A histidine in a loop, with a tyrosine, two valines and an exposed helix nearby, is the most distinctive residue of this site on the ascorbate-specific PTS system EIIA component of Pseudoclavibacter. The binder is a 68-residue miniprotein. Every structure and every effect on binding described here comes from computation, not from experiment.

Target sequence: MNAQATPELQFDSTSVRLAEHALDWRQAVGQMGELLAERGFAKSGYTSNMVRVIERFGPYVVVGPGVALVHARPGEETIENGLAVITYPEGVGFGHARYDPVRVVVGMTATSASEHLKLIAALAKTFDNDAVLGELIAAASPESLVELLKPRLVAAGLLVA

Starting binder: MFDLSSREDVERLAREFPQMSPEEKREVLKRIMKKFYGLTDEEVDKVLKNIGGRVLNFLDFILPDLEQ

Here is the predicted structure of the unmutated complex.
């Protein structure tokens, strides 16, 4: 067992895809689930868990204008504390009455209930900032998106500088 | 008072939460964080500070976690 005192959230340029396209929110969530699995943050079944949550509870994952924070509870399908970002310049409809279309989908995984809750709260605060959305959509590369977002994640206590 | 021991309790919370005052919402969330997630008072305070004015929407993000 690896008894790290402060396990960090895994996030780097390989966790970012820019300028993607999706026909609908199911495809967008599927693309996020594939990225989380490719990065080793979750198993493939995590996608189904995220879709089922949205089907049951509606577009609650849309946390502000143009931003969705997609996630499912920790369980057998979660491997690491991870974060991924996919941008959709043309937008994806999630069905939110006020904040659609979504142009940034943020996906997250956590290995415990307490870490999951703390991560959700910190990310919701991070993306409660209109300037952040514009900067992420305008990012020229996955590396530049990481450079834009990383200081905000550090300020939120999710990463170490 | 929400026990959160059954699906009916979670569904009732989802219906009633939007009608609560901000103070009532914060107290409900505090109880959930301590009982369900095992957070200390200090951790709860930090989380509540992070969600700030999003108290109404925050339950929606964690509601699926509360179902067994």
């Amino acid at each position: 067992m690896n008894a790290q005192a402060t396990p960090e959230l895994q996030f780097d340029s390989t966790s970012v895809r820019l300028a993607e396209h999706a026909l609908d929110w199911r495809q967008a969530v599927g693309q996020m689930g594939e990225l989380l699995a490719e990065r080793g943050f979750a198993k493939s079944g995590y996608t189904s868990n995220m879709v089922r949550v949205i089907e049951r509870f509606g577009p609650y994952v849309v946390v502000g204008p143009g931003v969705a924070l997609v996630h499912a509870r920790p369980g057998e399908e979660t491997i690491e504390n991870g974060l991924a970002v996919i941008t959709y310049p043309e937008g994806v409809g999630f069905g939110h009455a006020r904040y659609d279309p979504v142009r940034v989908v943020v996906g997250m995984t956590a290995t415990s209930a307490s870490e999951h809750l703390k991560l959700i709260a910190a990310l919701a605060k991070t993306f409660d900032n209109d300037a952040v959305l514009g900067e992420l959509i305008a990012a020229a590369s996955p590396e530049s998106l990481v450079e834009l977002l990383k200081p905000r994640l550090v300020a939120a206590g999710l990463l170490v500088a | 008072m929400f026990d959160l021991s059954s699906r009916e309790d979670v569904e009732r919370l989802a219906r009633e939460f939007p009608q609560m005052s901000p103070e009532e919402k914060r107290e409900v969330l505090k109880r959930i964080m301590k009982k369900f997630y095992g957070l200390t008072d200090e951790e709860v305070d930090k989380v509540l500070k992070n969600i700030g004015g999003r108290v109404l929407n925050f339950l929606d993000f964690i509601l699926p976690d509360l179902e067994q």

Each trial alters the best design so far, called the parent. Substituted residues always belong to the binder, and the residues they touch belong to the target.

The first trial places p.Pro64Ala and p.Glu67Asn in the binder's fourth helix. The starting design has no reliable docked position, so neither old residue has known partners. Tighter binding is computed for the pair, which becomes the parent. Both new residues lie against the target's Phe57, and Asn67 forms a backbone hydrogen bond to its Arg56. Removing a proline may steady the helix, although neither substitution is tested alone.

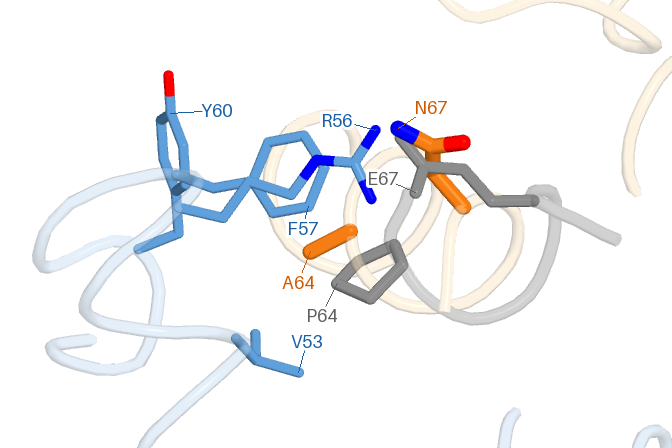
Substitutions p.Pro64Ala and p.Glu67Asn (old side chains gray, new ones orange) beside the target's Val53, Arg56, Phe57 and Tyr60 (blue). These views use one predicted model apiece and draw its polar contacts as dashes; the description keeps to bonds found in a majority of the models.

The next trial combines p.Ile51Phe with p.Phe61Arg. Ile51, in the third helix, rests on the target's Ala121, and Phe61, in the fourth, on Tyr60, His71 and Ile120. Introducing both sharply lowers predicted affinity. No dependable complex emerges, perhaps because arginine brings charge into a largely nonpolar pocket, or because a ring crowds position 51.

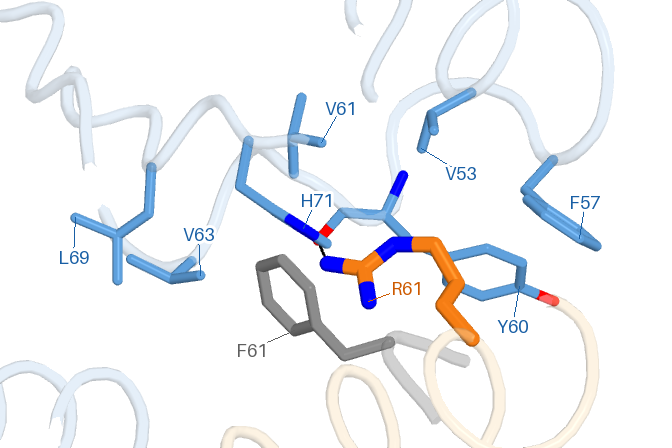
Substitution p.Phe61Arg near the target's Tyr60, Val61, Val63 and His71.

Leu39, in the loop after the binder's second helix, touches the target's Ser114. Following p.Leu39Phe, the target is expected to be bound far worse than by the parent. The model cannot place this variant with confidence, which suggests that the spot accommodates a branched chain better than a rigid ring.

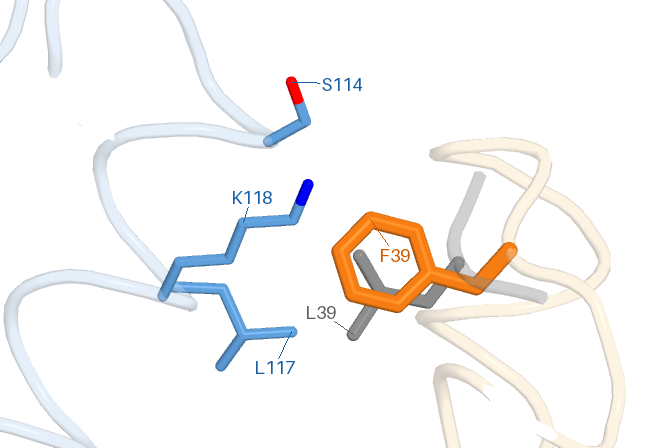
Substitution p.Leu39Phe near the target's Ser114, Leu117 and Lys118.

Substitutions p.Asn50Asp and p.Leu66Phe come together. Asn50, in the third helix, lies along the target's Ala121, Ala122 and Lys125, while Leu66, in the fourth, grazes Arg73. Much weaker binding is computed, and the docking becomes uncertain. Aspartate might pair with the lysine but could be costly to shield against two alanines; the added ring may equally be responsible.

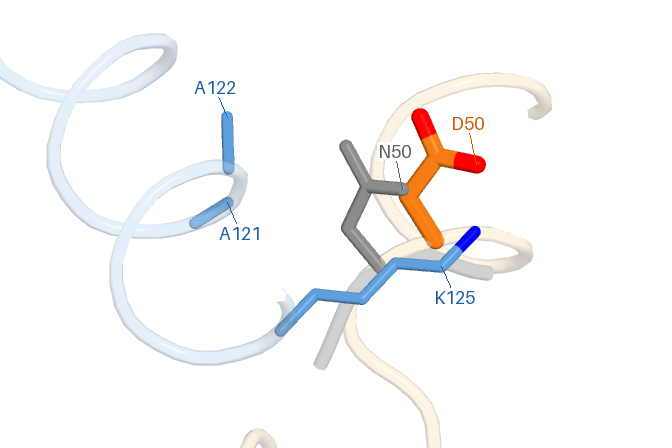
Substitution p.Asn50Asp, overlaid on the parent's pose, with the target's Ala121, Ala122 and Lys125.

With p.Leu39Tyr, the leucine beside the target's Ser114 is varied again. Introducing tyrosine greatly lowers predicted affinity and leaves no well-defined complex. A hydroxyl that could bond to serine brings no rescue, so the bulk or shape shared by both aromatic replacements is the likely obstacle.

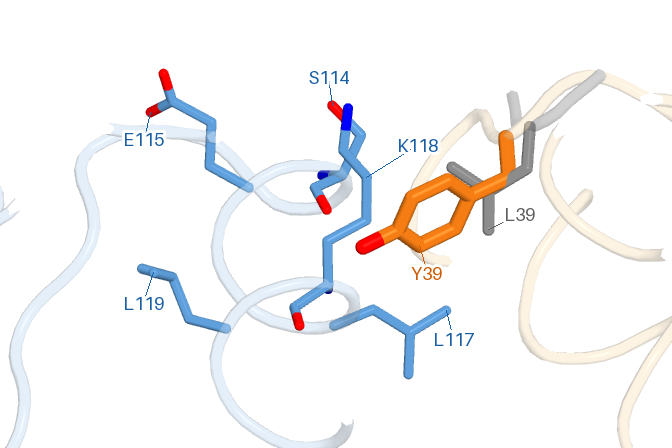
Substitution p.Leu39Tyr, overlaid on the parent's pose, near the target's Ser114, Leu117 and Lys118.

Asn57, in the binder's fourth helix, only brushes the target's Val63. Following p.Asn57Leu, the target is predicted to be bound far better, and this variant becomes the parent. Leucine packs against the valine, probably covering a nonpolar surface that an amide matches poorly. The gain comes despite a lost hydrogen bond from the binder's Gln68 to the backbone of the target's Arg73.

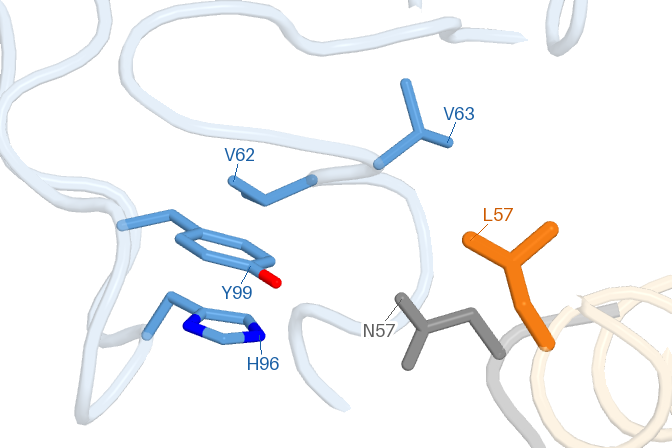
Substitution p.Asn57Leu near the target's Val62, Val63, His96 and Tyr99.

The pair p.Phe61His and p.Asp65Gly alters the same helix. Phe61 now contacts the target's Tyr60, Val63, His71 and Ile120, and Asp65 hydrogen-bonds to His116. Much weaker binding is computed for the pair. His61 bonds to His116 and lies against it and Leu117, while Gly65 makes no lasting contact. The binder's Leu57 gains Ile120, and its Arg54 bonds to the backbone of Val63. These shifted contacts apparently do not repay the vacated pocket, and glycine may also loosen the helix.

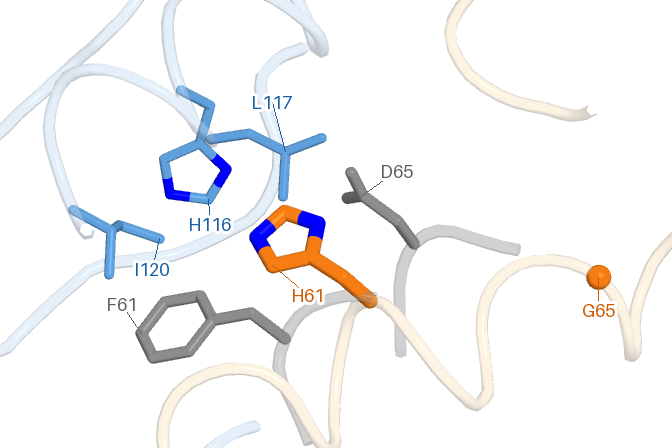
Substitutions p.Phe61His and p.Asp65Gly, with the parent overlaid on the new pose, beside the target's His116, Leu117 and Ile120.

Glu8, in the first helix, has no persistent partner on the target. Introducing p.Glu8Ala keeps predicted affinity about the same, and the parent is retained. Alanine makes no contact either, consistent with a position outside the interface.

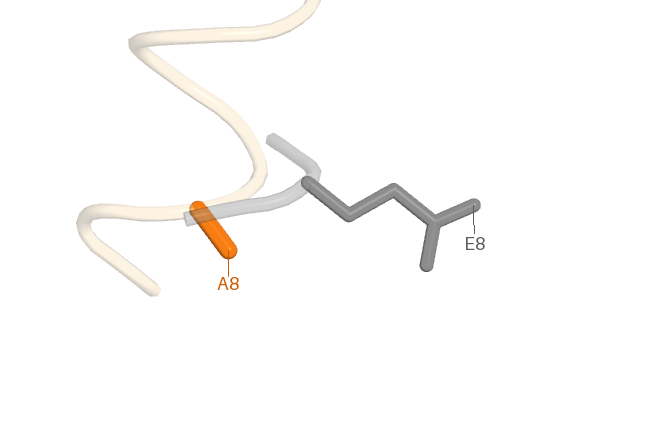
Substitution p.Glu8Ala, with the parent overlaid on the new pose and no target residue close enough to draw.

Substitutions p.Arg54Leu and p.Asp65Asn change two charged residues. Arg54, in a binder loop, forms a salt bridge with the target's Asp128, and Asp65 bonds to His116. Following this change, the target is expected to be bound far worse. No reliable docking remains. Leucine cannot form the bridge and asparagine may be a poorer partner for histidine, but the two effects cannot be separated.

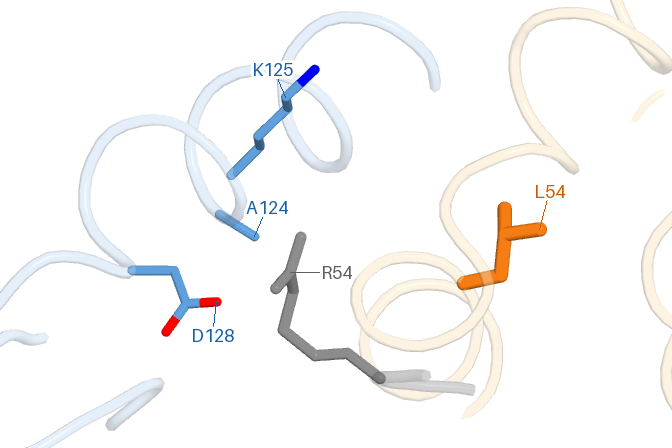
Substitution p.Arg54Leu, overlaid on the parent's pose, with the target's Ala124, Lys125 and Asp128.

Another trial joins p.Tyr37Arg and p.Leu57Arg. Tyr37, in the second helix, covers the target's Ala113 and Leu117, and Leu57 covers Val63. Far weaker binding is computed, without a settled position on the target. Both substitutions bring charge to nonpolar patches, a plausible reason for the loss.

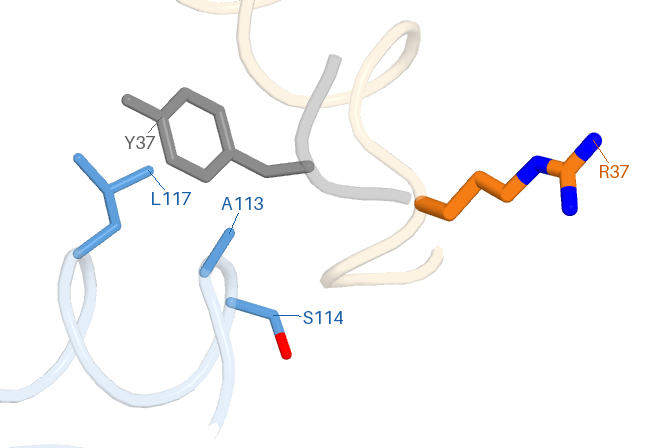
Substitution p.Tyr37Arg, overlaid on the parent's pose, with the target's Ala113, Ser114 and Leu117.

Next, p.Glu8Ala returns alongside p.Phe36Tyr in the second helix; neither old residue steadily touches the target. Introducing the pair raises predicted affinity, and both substitutions pass into the new parent. The new residues also stay clear of the target, so contacts do not explain the gain. Since p.Glu8Ala alone is neutral, Tyr36 probably contributes, by itself or with Ala8, perhaps through the binder's own fold.

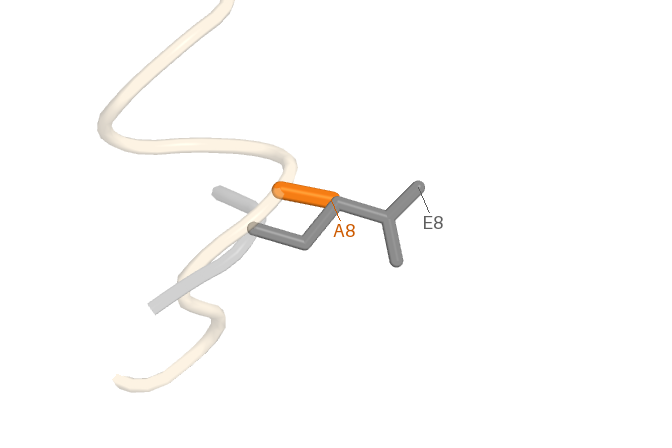
Substitution p.Glu8Ala, with no target residue near enough to show.

Substitutions p.Val10Ala, in the first helix, and p.Lys46Glu, in the third, also replace residues without lasting target contacts. Following them, the target is predicted to be bound about as well as by the parent, which stays. Neither new residue finds a partner, which may be why even a charge reversal is tolerated.

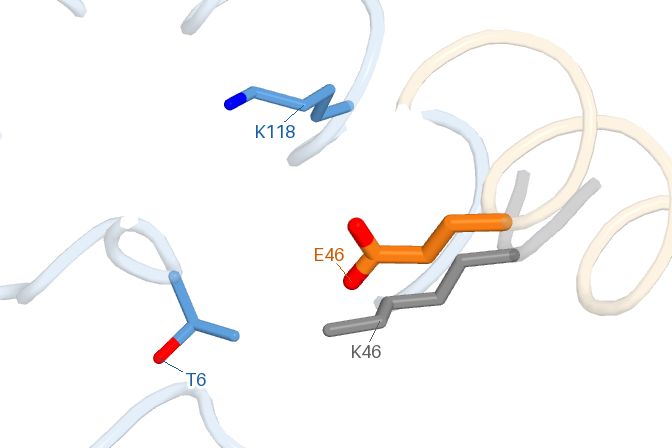
Substitution p.Lys46Glu with the target's Thr6 and Lys118.

The pair p.Asp9Thr and p.Val10Ala changes first-helix neighbors, both off the interface. Weaker binding is computed. Thr9 and Ala10 make no steady contacts that would explain this. Threonine is a poor helix former and may disturb the fold, but it is not tested alone.

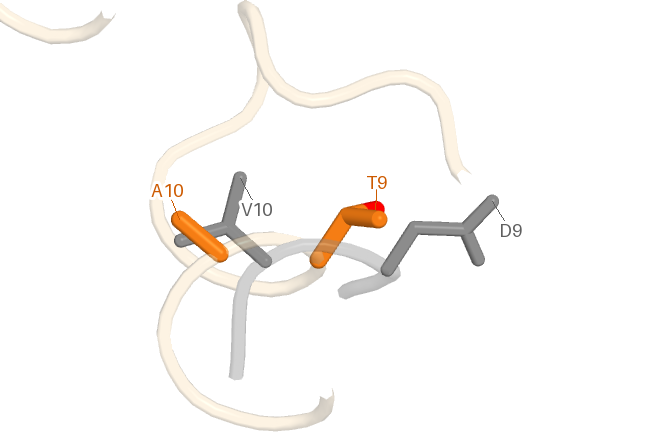
Substitutions p.Asp9Thr and p.Val10Ala, with no target residue in drawing range.

In the fourth helix, p.Asp60Glu accompanies p.Phe61His. The binder's Asp60 leans on the target's Tyr60, and its Phe61 contacts Tyr60, Val61, Val63, His71 and Ile120. Introducing both lowers predicted affinity. Glu60 only skims the tyrosine, while His61 keeps three partners but loses both valines. A smaller, more polar ring probably fills the pocket less well, though the looser contact at position 60 may also count.

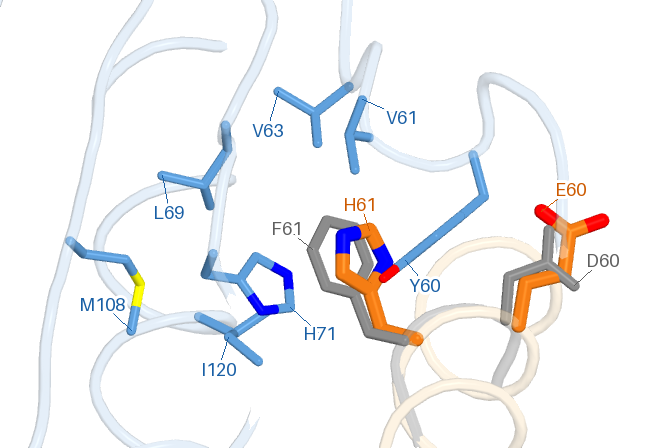
Substitutions p.Asp60Glu and p.Phe61His beside the target's Tyr60, Val61, Val63, His71 and Ile120.

Substitution p.Val10Ala is then paired with p.Leu13Met, again at first-helix positions with no stable hold on the target. Following these, the target is expected to be bound worse than by the parent. Neither new residue engages it, but the binder's Arg7 now lies near the target's Arg56. Repulsion between them, or altered packing within the binder, could account for the decline.

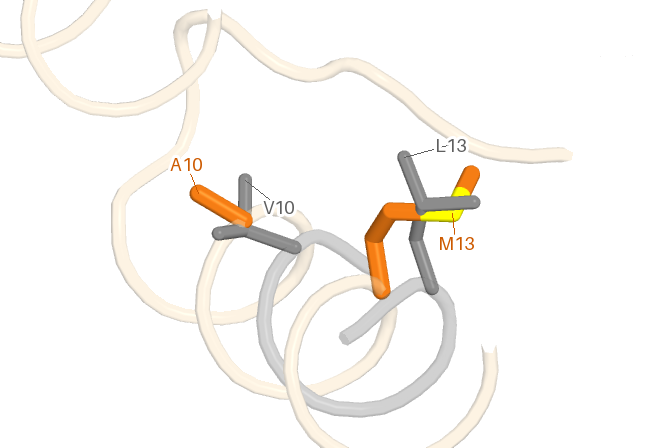
Substitutions p.Val10Ala and p.Leu13Met, with no target residue close enough to draw.

Substitutions p.Tyr37Leu and p.Ile62Gln share a target neighbor: Tyr37 rests on Ala113 and Leu117, and Ile62, in the fourth helix, also meets Leu117. Much weaker binding is computed, and no convincing complex forms. Shrinking one side chain and making the other polar probably leaves Leu117 poorly covered.

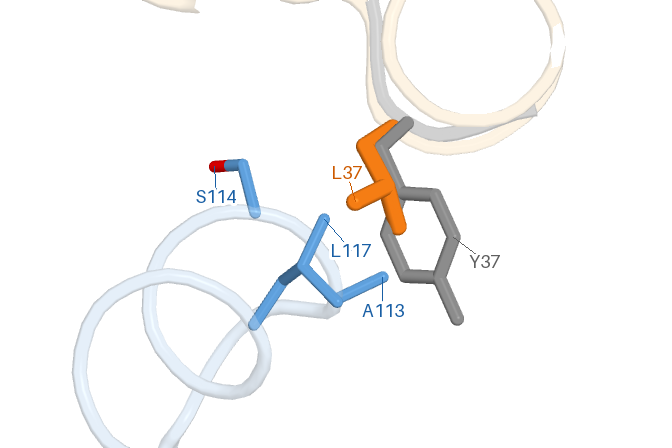
Substitution p.Tyr37Leu, overlaid on the parent's pose, near the target's Ala113, Ser114 and Leu117.

In the third helix, p.Glu43His is combined with p.Ile51Leu. Glu43 lies against the target's Lys118 in a salt bridge, whereas Ile51 makes marginal contact with Ala121. Introducing the pair steeply lowers predicted affinity and leaves the docking unresolved. Histidine lacks the negative charge that lysine favors, although the changed shape at position 51 cannot be excluded as a cause.

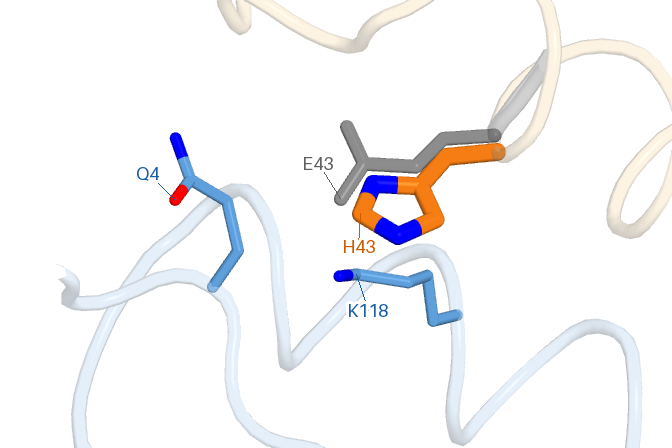
Substitution p.Glu43His with the target's Gln4 and Lys118.

Substitutions p.Tyr37Gln and p.Leu57Met replace the residues that cover the target's Ala113 and Leu117 and its Val63, respectively. Following them, the target is predicted to be bound far worse, with no trustworthy placement of the binder. Glutamine, like arginine and leucine, lacks tyrosine's broad flat face, and flexible methionine may fit less snugly than leucine. Tyr37 is never changed alone, so its importance remains an inference.

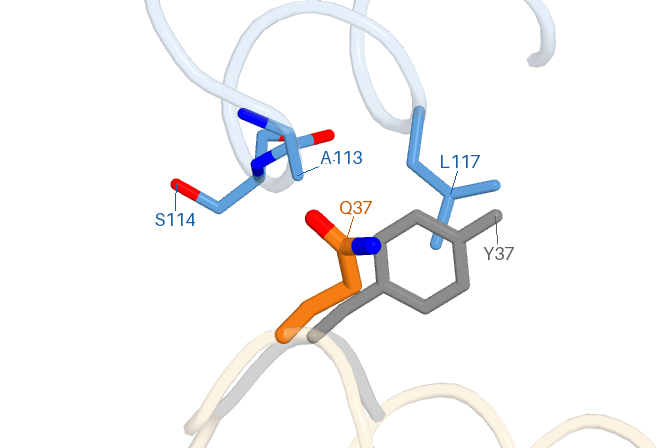
Substitution p.Tyr37Gln, overlaid on the parent's pose, beside the target's Ala113, Ser114 and Leu117.

The best design carries p.Glu8Ala, p.Phe36Tyr, p.Asn57Leu, p.Pro64Ala and p.Glu67Asn. It is predicted to bind far better than the starting design, through a confidently modelled interface.

Final binder: MFDLSSRADVERLAREFPQMSPEEKREVLKRIMKKYYGLTDEEVDKVLKNIGGRVLLFLDFILADLNQ

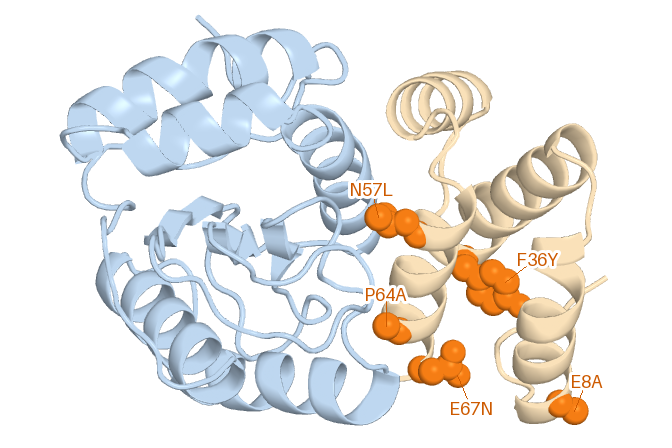
The final complex, with the target pale blue, the binder pale orange and side chains that differ from the start as orange spheres.

For this target, the predictions favor a nonpolar center edged with complementary polar groups. Binder position 61 suits phenylalanine, which spans the target's Tyr60, Val61, Val63, His71 and Ile120. Leucine at 57, against the target's Val63, is the clearest single gain. The binder's Met33, Tyr37, Phe58 and Ile62 surround the target's Leu117, and its Ala64 and Asn67 meet the target's Phe57. At the rim, the favored design keeps an acid at 43 for Lys118, arginine at 54 for Asp128, aspartate at 65 for His116 and a neutral amide at 50 along Ala121 and Ala122, though these preferences rest on paired substitutions.

The predictions disfavor aromatic rings in place of the binder's Leu39 and, less directly, charged or polar groups on the nonpolar patches, replacements for Tyr37 and broken salt bridges. Positions away from the target also deserve care, since changes there can move computed binding in either direction.